The target is a HAD hydrolase family protein from Fusobacterium.

Target sequence: MNKNFIVAIDFDGTITDEKNSRGYPFTGEVRKEAKEGIKKLKENGCKLILWTSRYDWAYKEALDICSEHNIEFDAYNRNLDKIKSSQKIYADFYIDDKSSIEEIDWEKIVNHILKLKYKKEKKYSK

Starting binder: SAEAFWATYDRVKDSDDSLAARAELREEFTRQAEAILARLGDSEEAMAEVRRAHDEYRVVRFALMRALGGEFSKYERRLLQ

Predicted complex (target, then binder):
């Protein structure tokens, strides 16, 4: 059983706000709340995976933009080391605007993730 | 073109505002990509040309990062390898 709490995070529409963007393949503005939420997840010991459908040059552009905003991940479009899975990246939680019934709320999602992390840690600390 | 990216580099390499300087270079890439798409449409040929422009942009982007003298993040150091 993996002891890490792993969060897979989408890029377009999740880290970025695509409401007023030029559209694909260009990039909307990085959400301030996304930067803050990701920082909080890292500070609380989560392992982070960037999981984007972007490929080719657009993928490299997404990585560059994350770097410019001090958003770093433990893995990029791949499982953490020593974890094997199907084509679906293994994570304890997936943050993606396309999976949200409501407008994405970074603060609410992060608080929920940290509760789940605490429960997982408590389960394995017996 | 590569010449346009290097011209932007020359204008901004001594800037006190690293984020603004990098944004200006990215805007030149954006202009080139938009021009390619306007000319060639949403096609495989267009994507190949945008890729080449982005590759040229990234070379200049790395040079600009060095010129601006800021610390590289852990991830930025991996990108420079």
């Amino acid at each position: 059983m993996n002891k890490n709490f792993i969060v897979a995070i989408d890029f377009d529409g999740t880290i970025t706000d695509e409401k007023n963007s030029r559209g694909y393949p260009f990039t909307g503005e990085v959400r301030k709340e996304a930067k803050e939420g990701i920082k909080k997840l890292k500070e609380n010991g989560c392992k982070l995976i960037l999981w984007t459908s972007r490929y080719d040059w657009a993928y490299k552009e997404a990585l560059d933009i994350c770097s410019e905003h001090n958003i770093e991940f433990d893995a990029y479009n791949r499982n953490l080391d020593k974890i094997k899975s199907s084509q679906k990246i293994y994570a304890d939680f997936y943050i993606d605007d396309k999976s949200s019934i409501e407008e994405i709320d970074w603060e609410k999602i992060v608080n929920h993730i940290l509760k789940l992390k605490y429960k997982k840690e408590k389960k394995y600390s017996k | 073109s590569a010449e346009a990216f290097w011209a932007t580099y020359d204008r901004v390499k001594d800037s006190d505002d690293s984020l603004a300087a990098r944004a200006e270079l990215r805007e030149e890439f954006t202009r080139q990509a938009e021009a390619i798409l306007a000319r060639l449409g949403d096609s495989e040929e267009a994507m190949a040309e945008v890729r080449r422009a982005h590759d040229e942009y990234r070379v200049v982007r790395f040079a600009l990062m060095r010129a601006l003298g800021g610390e590289f993040s852990k991830y930025e150091r991996r990108l420079l390898q």

All structures and binding outcomes here come from a model, and none has been measured.

## Design 1: E34Q/M47Q

Binding by E34Q/M47Q is predicted to surpass that of the starting binder. Q34, in helix 2, gives up the glutamate's salt bridge to target R22 and lies against target P25 and F26. In helix 3, M47 had no stable contact, whereas Q47 hydrogen bonds to target W57. Binder T30, A33 and L37 also shift toward target Y24 and P25. Either mutation could be responsible, and both carry forward into the template, the best design so far.

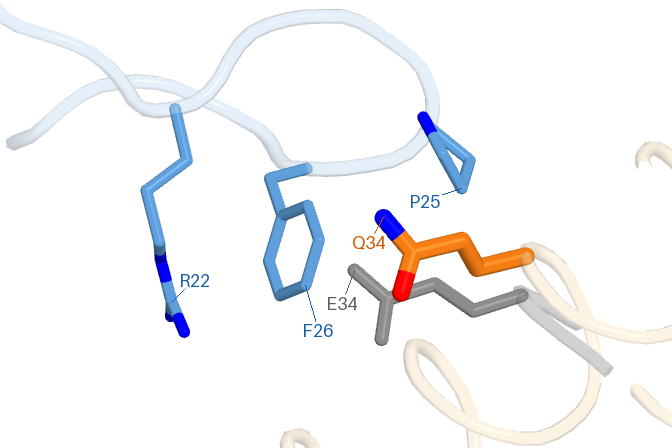
E34Q beside target R22, P25 and F26, with the old side chain gray, the new one orange and target residues blue. Only one of the repeated predictions is pictured each time, with dashes for its possible hydrogen bonds; the description keeps to bonds found in a majority of the models.

## Design 2: Q47M/E76Q

If the template takes on Q47M/E76Q, its engagement with the target is expected to be impaired. Restoring methionine removes the hydrogen bond to target W57, while Q76 in helix 4 keeps the glutamate's contacts with target S67. That points to position 47, although binder R61 also loses its salt bridge to target D64.

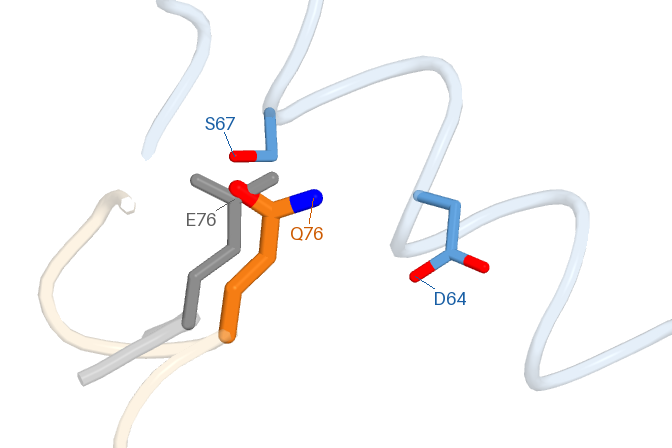
E76Q beside target D64 and S67.

## Design 3: R51T/K74Y

R51T/K74Y may well bind as tightly as the template, going by the prediction. T51, in helix 3, drops the salt bridge to target D56, and Y74 loses the backbone hydrogen bond to target E72. Neither bond seems indispensable, but the template stays unchanged.

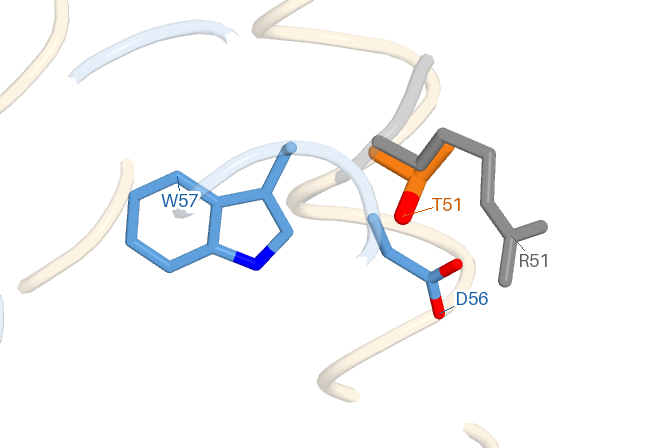
R51T beside target D56 and W57.

## Design 4: R26E/R58Y

Predicted binding by R26E/R58Y trails the template's by a wide margin, and the model cannot place the binder reliably. Binder R26 paired with target E61 and E68, and R58 with target D64. Removing both positive charges and facing this acidic helix with a glutamate is a plausible cause.

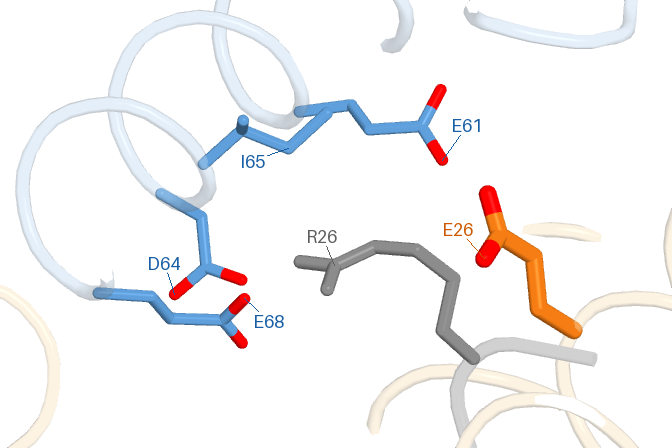
R26E with target E61, D64, I65 and E68.

## Design 5: R51V/R61Y

With R51V/R61Y, engagement is expected to be badly impaired. The binder docks differently, with V51 against target Y24 instead of D56. Y61, in helix 3, touches target K60 and hydrogen bonds to D64, but cannot form the arginine's salt bridges to D64 and E68. Since design 3 tolerates losing R51, I suspect position 61 more.

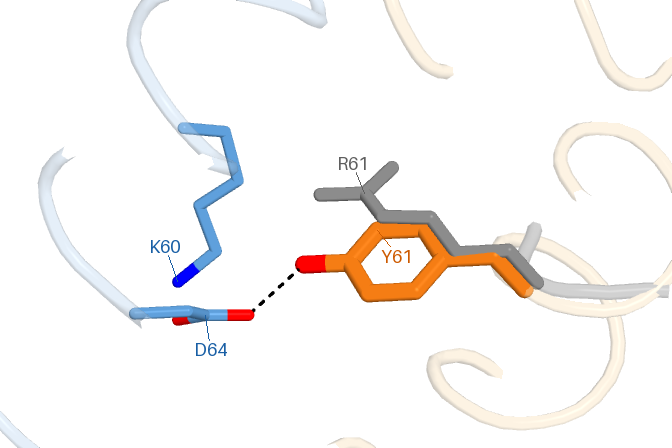
R61Y beside target K60 and D64, with the old binder laid onto the new pose.

## Design 6: E27K/R51K

E27K/R51K is predicted to bind less tightly than the template. Binder E27, in helix 2, paired with target R22; lysine loses that bridge and may be repelled. K51 still pairs with target D56 but sits near the positive target K60. The bond from binder Q47 to target W57 also disappears.

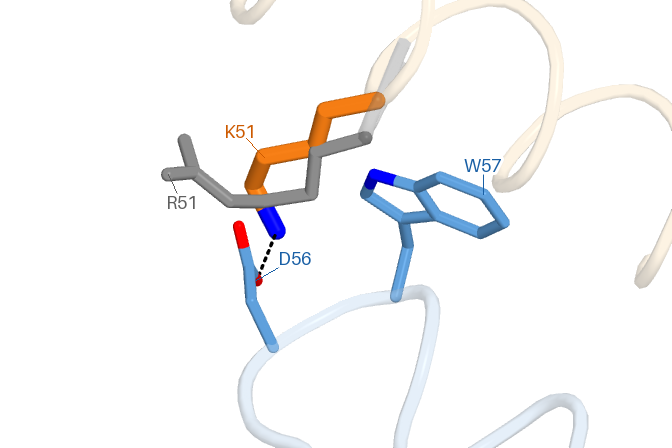
R51K beside target D56 and W57.

## Design 7: Q34M/R51I

Modelled binding by Q34M/R51I falls short of the template's. M34 keeps the packing on target P25 and F26, while I51 only grazes target D56 and W57. Binder Q47 again loses its bond to target W57, which may matter more than the missing salt bridge.

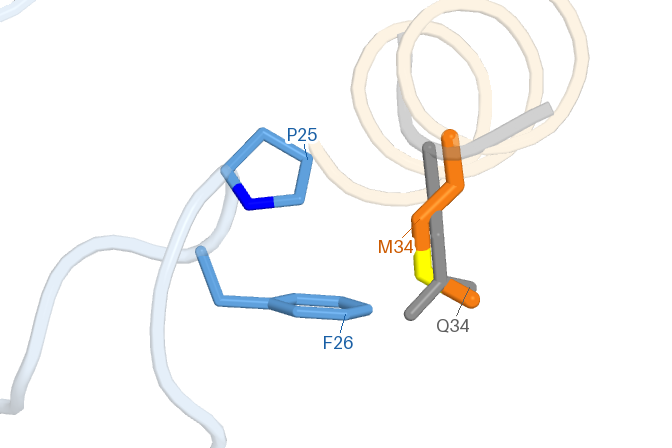
Q34M beside target P25 and F26.

## Design 8: S73N/Y75F

If the template takes on S73N/Y75F, engagement is expected to be preserved. In the loop before helix 4, N73 loses serine's hydrogen bonds to target S67 and E72. F75 moves from target L63 to S67 and Y76, perhaps compensating. Neither mutation is kept.

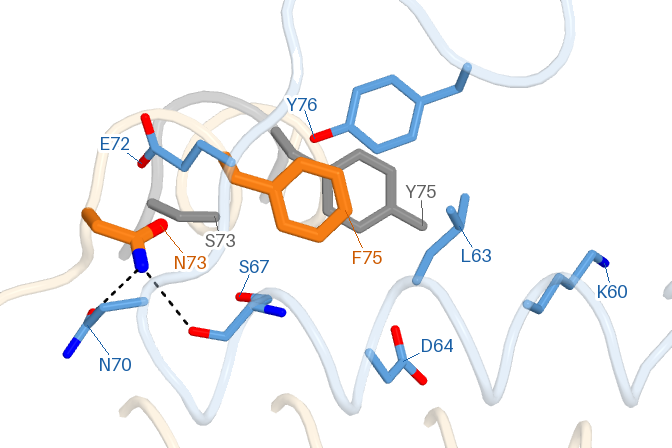
S73N/Y75F beside target L63, S67, E72 and Y76.

## Design 9: Q47H/S73E

Q47H/S73E may well bind less tightly than the template, the model predicts. H47 does not reproduce the bond to target W57. E73 loses serine's bonds to target S67 and E72, and binder E76 lets go of S67 too. Design 8 tolerates losing S73, so the likelier problems are the loss of Q47 or a new acid near target E72.

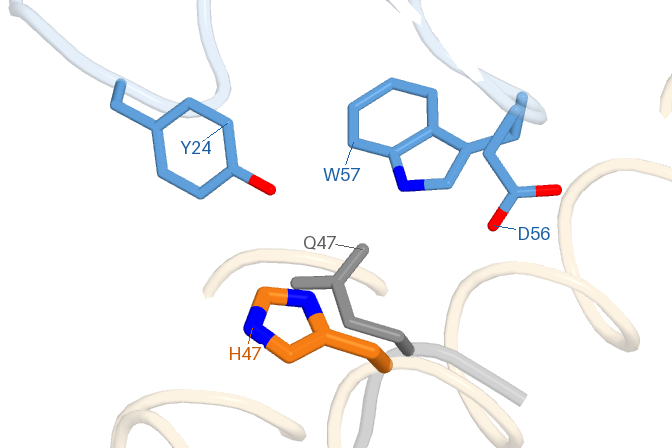
Q47H beside target Y24, D56 and W57.

## Design 10: R22K/E27N

Predicted binding by R22K/E27N resembles the template's. Binder K22, in helix 2, rests on target E68 as the arginine did. N27 gives up the salt bridge to target R22 at no apparent cost, so a neutral residue seems acceptable there. The template stands.

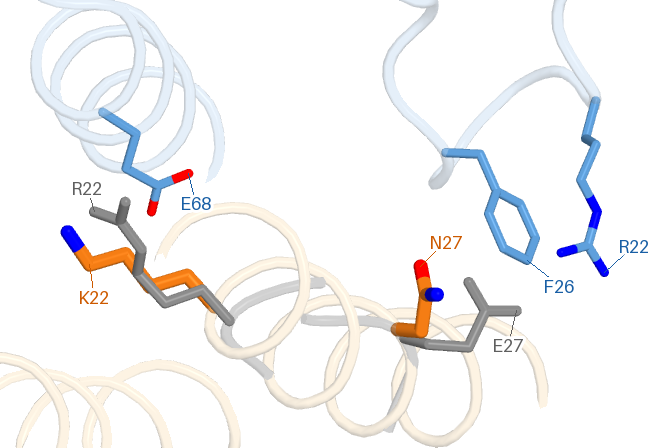
R22K/E27N beside target R22, F26 and E68.

## Design 11: A23K/F29P

With A23K/F29P, engagement is expected to be enhanced. Binder A23 had no stable contact, but the longer, positive K23 reaches target E29 for a salt bridge. P29 gives up phenylalanine's packing on target W57. Proline usually strains a helix, and here it may adjust helix 2: binder L19 now meets target H69 and binder R22 bonds to the backbone of target E68, while binder R26 and H54 lose bonds to target E61. The mutations' effects cannot be separated, and both join the template.

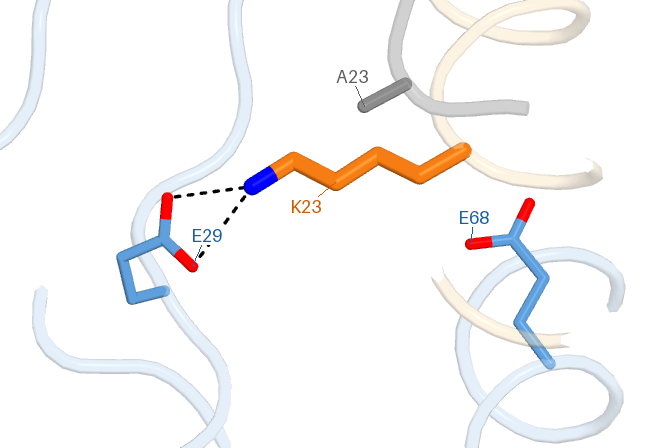
A23K beside target E29 and E68.

## Design 12: E27K/Q34L

E27K/Q34L is predicted to bind far less tightly than the new template. L34 retains the packing on target P25 and F26, but K27 loses the bridge to target R22, and binder R31 leaves target F26. Given that asparagine is tolerated at 27, repulsion is a better guess than the lost bridge, though leucine may contribute.

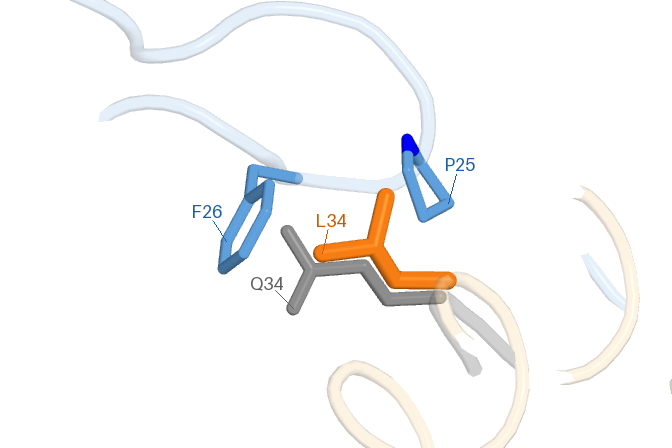
Q34L beside target P25 and F26.

## Design 13: R51P/M65F

Computed binding by R51P/M65F falls far below the template's, with no dependable docking. R51 paired with target D56, while M65 only brushed target S67. Proline may disrupt helix 3 amid its contact residues, or the bulkier phenylalanine may not fit.

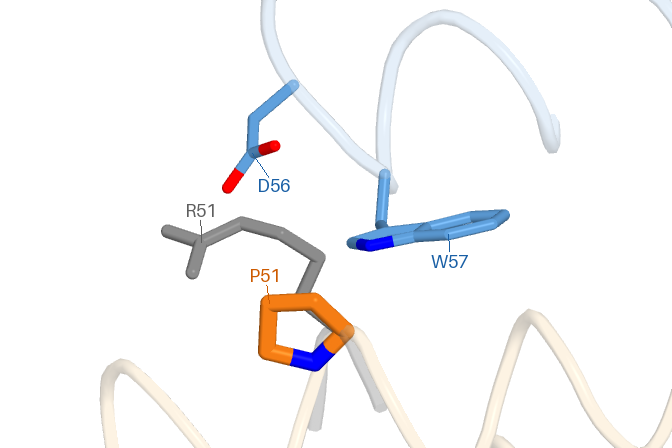
R51P with target D56 and W57.

## Design 14: R61V/R77Q

If the template takes on R61V/R77Q, engagement is expected to be severely impaired, and the placement becomes uncertain. Binder R77 had no lasting contact, whereas R61 formed a salt bridge with target D64 and a hydrogen bond with S67. Valine can make neither, so it is the likelier cause.

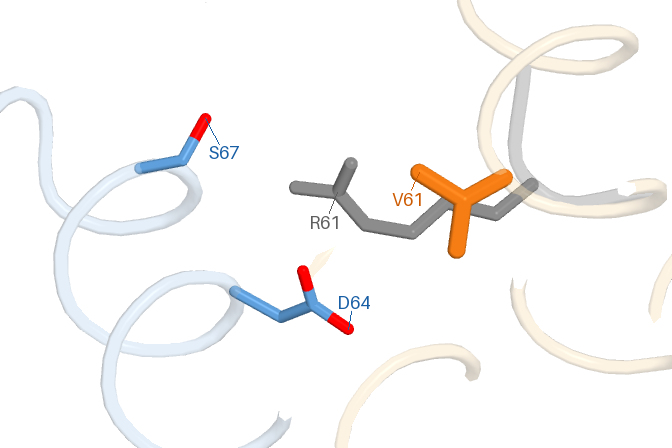
R61V beside target D64 and S67, with the variant laid onto the template's pose.

## Design 15: L37V/D42Y

L37V/D42Y is predicted to bind much less tightly than the template. In helix 2, L37 packed against target Y24 and P25, and the shorter valine loses both. Loop position 42 only skims target Y24 with either side chain. Binder Q47 also loses its hydrogen bonds to target Y24 and W57, suggesting this whole patch loosens.

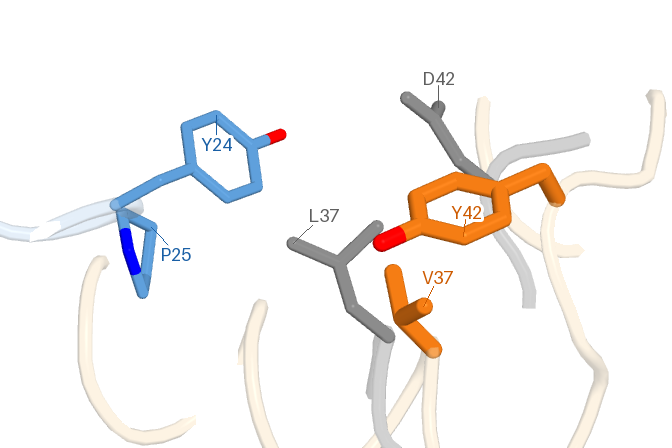
L37V/D42Y beside target Y24 and P25.

## Design 16: R26V/R51L

Predicted binding by R26V/R51L lags far behind the template's, and no reliable arrangement emerges. Binder R26 lay against target I65 and paired with E68, while R51 paired with target D56. Neither replacement carries a charge. As in design 4, losing R26 is suspect, though it is never tested alone.

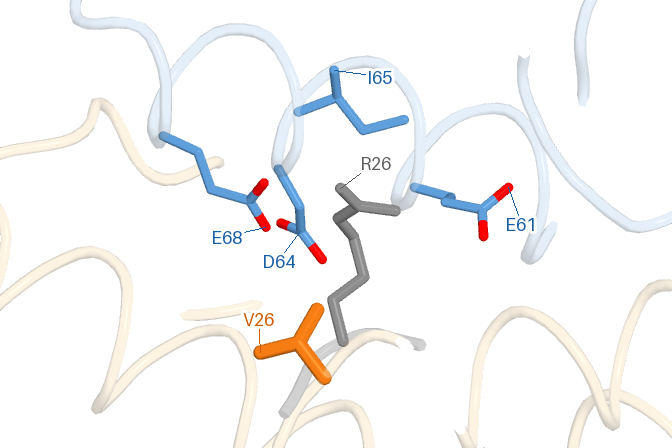
R26V beside target E61, D64, I65 and E68, with the variant laid onto the template's pose.

## Design 17: Q34F/R51P

With Q34F/R51P, engagement is expected to suffer greatly, and the model cannot settle the binder's position. Phenylalanine may crowd target P25 and F26, where Q34 sat. Proline removes the bridge to target D56 and, as in design 13, may distort helix 3.

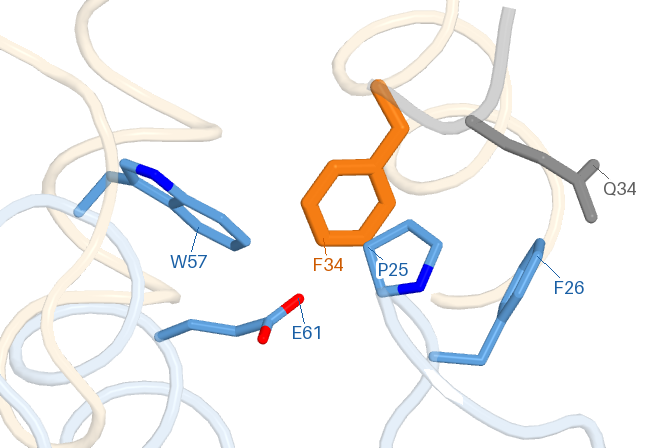
Q34F beside target P25, F26, W57 and E61, with the variant laid onto the template's pose.

## Design 18: R58K/R77I

R58K/R77I is predicted to bind far less tightly than the template. K58, in helix 3, loses arginine's salt bridge to target D64 yet stays near the positive target K60. Position 77 has no stable contact before or after. Arginine's reach may be essential at 58, although an indirect effect of I77 remains possible.

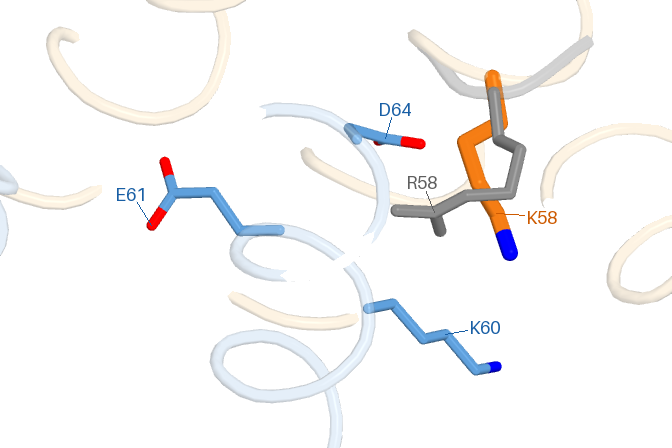
R58K beside target K60, E61 and D64.

## What the predictions favor

The best design is design 11, which carries A23K/F29P/E34Q/M47Q and is predicted to bind far better than the starting binder.

Final sequence: SAEAFWATYDRVKDSDDSLAARKELREEPTRQAQAILARLGDSEEAQAEVRRAHDEYRVVRFALMRALGGEFSKYERRLLQ

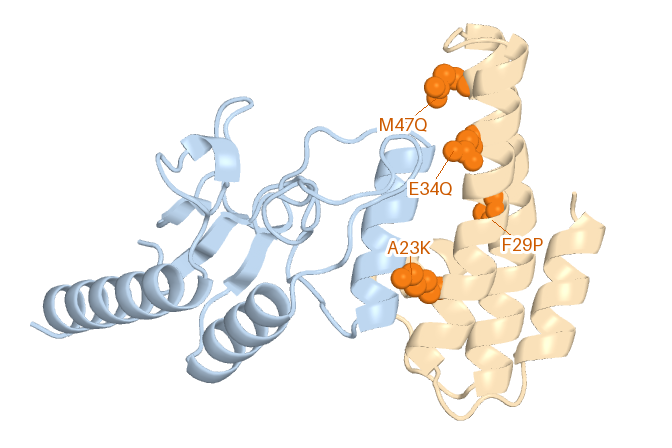
The final complex, with the target pale blue, the binder pale orange and the mutated side chains as orange spheres.

The predictions favor arginines at binder positions 26, 58 and 61, facing the target's acidic helix around D64 and E68. Every design replacing one fares far worse, even with lysine at 58, though each also carries a second mutation. Binder K23 adds a charge pair with target E29.

At the target's Y24, P25 and F26 loop and nearby W57, the model prefers leucine at binder position 37 for packing and glutamine at 47 for hydrogen bonding. Glutamine also suits 34, where no design with a hydrophobic replacement helps. P29 comes with a gain but has no demonstrated benefit of its own.

Binder positions 22 and 73 to 75 accept some substitutions. Position 27 tolerates asparagine and 51 tolerates threonine, although every other design mutating 51 loses ground. The predictions argue against lysine at 27 facing target R22, proline at 51, and an acid at 26 facing the target's glutamates.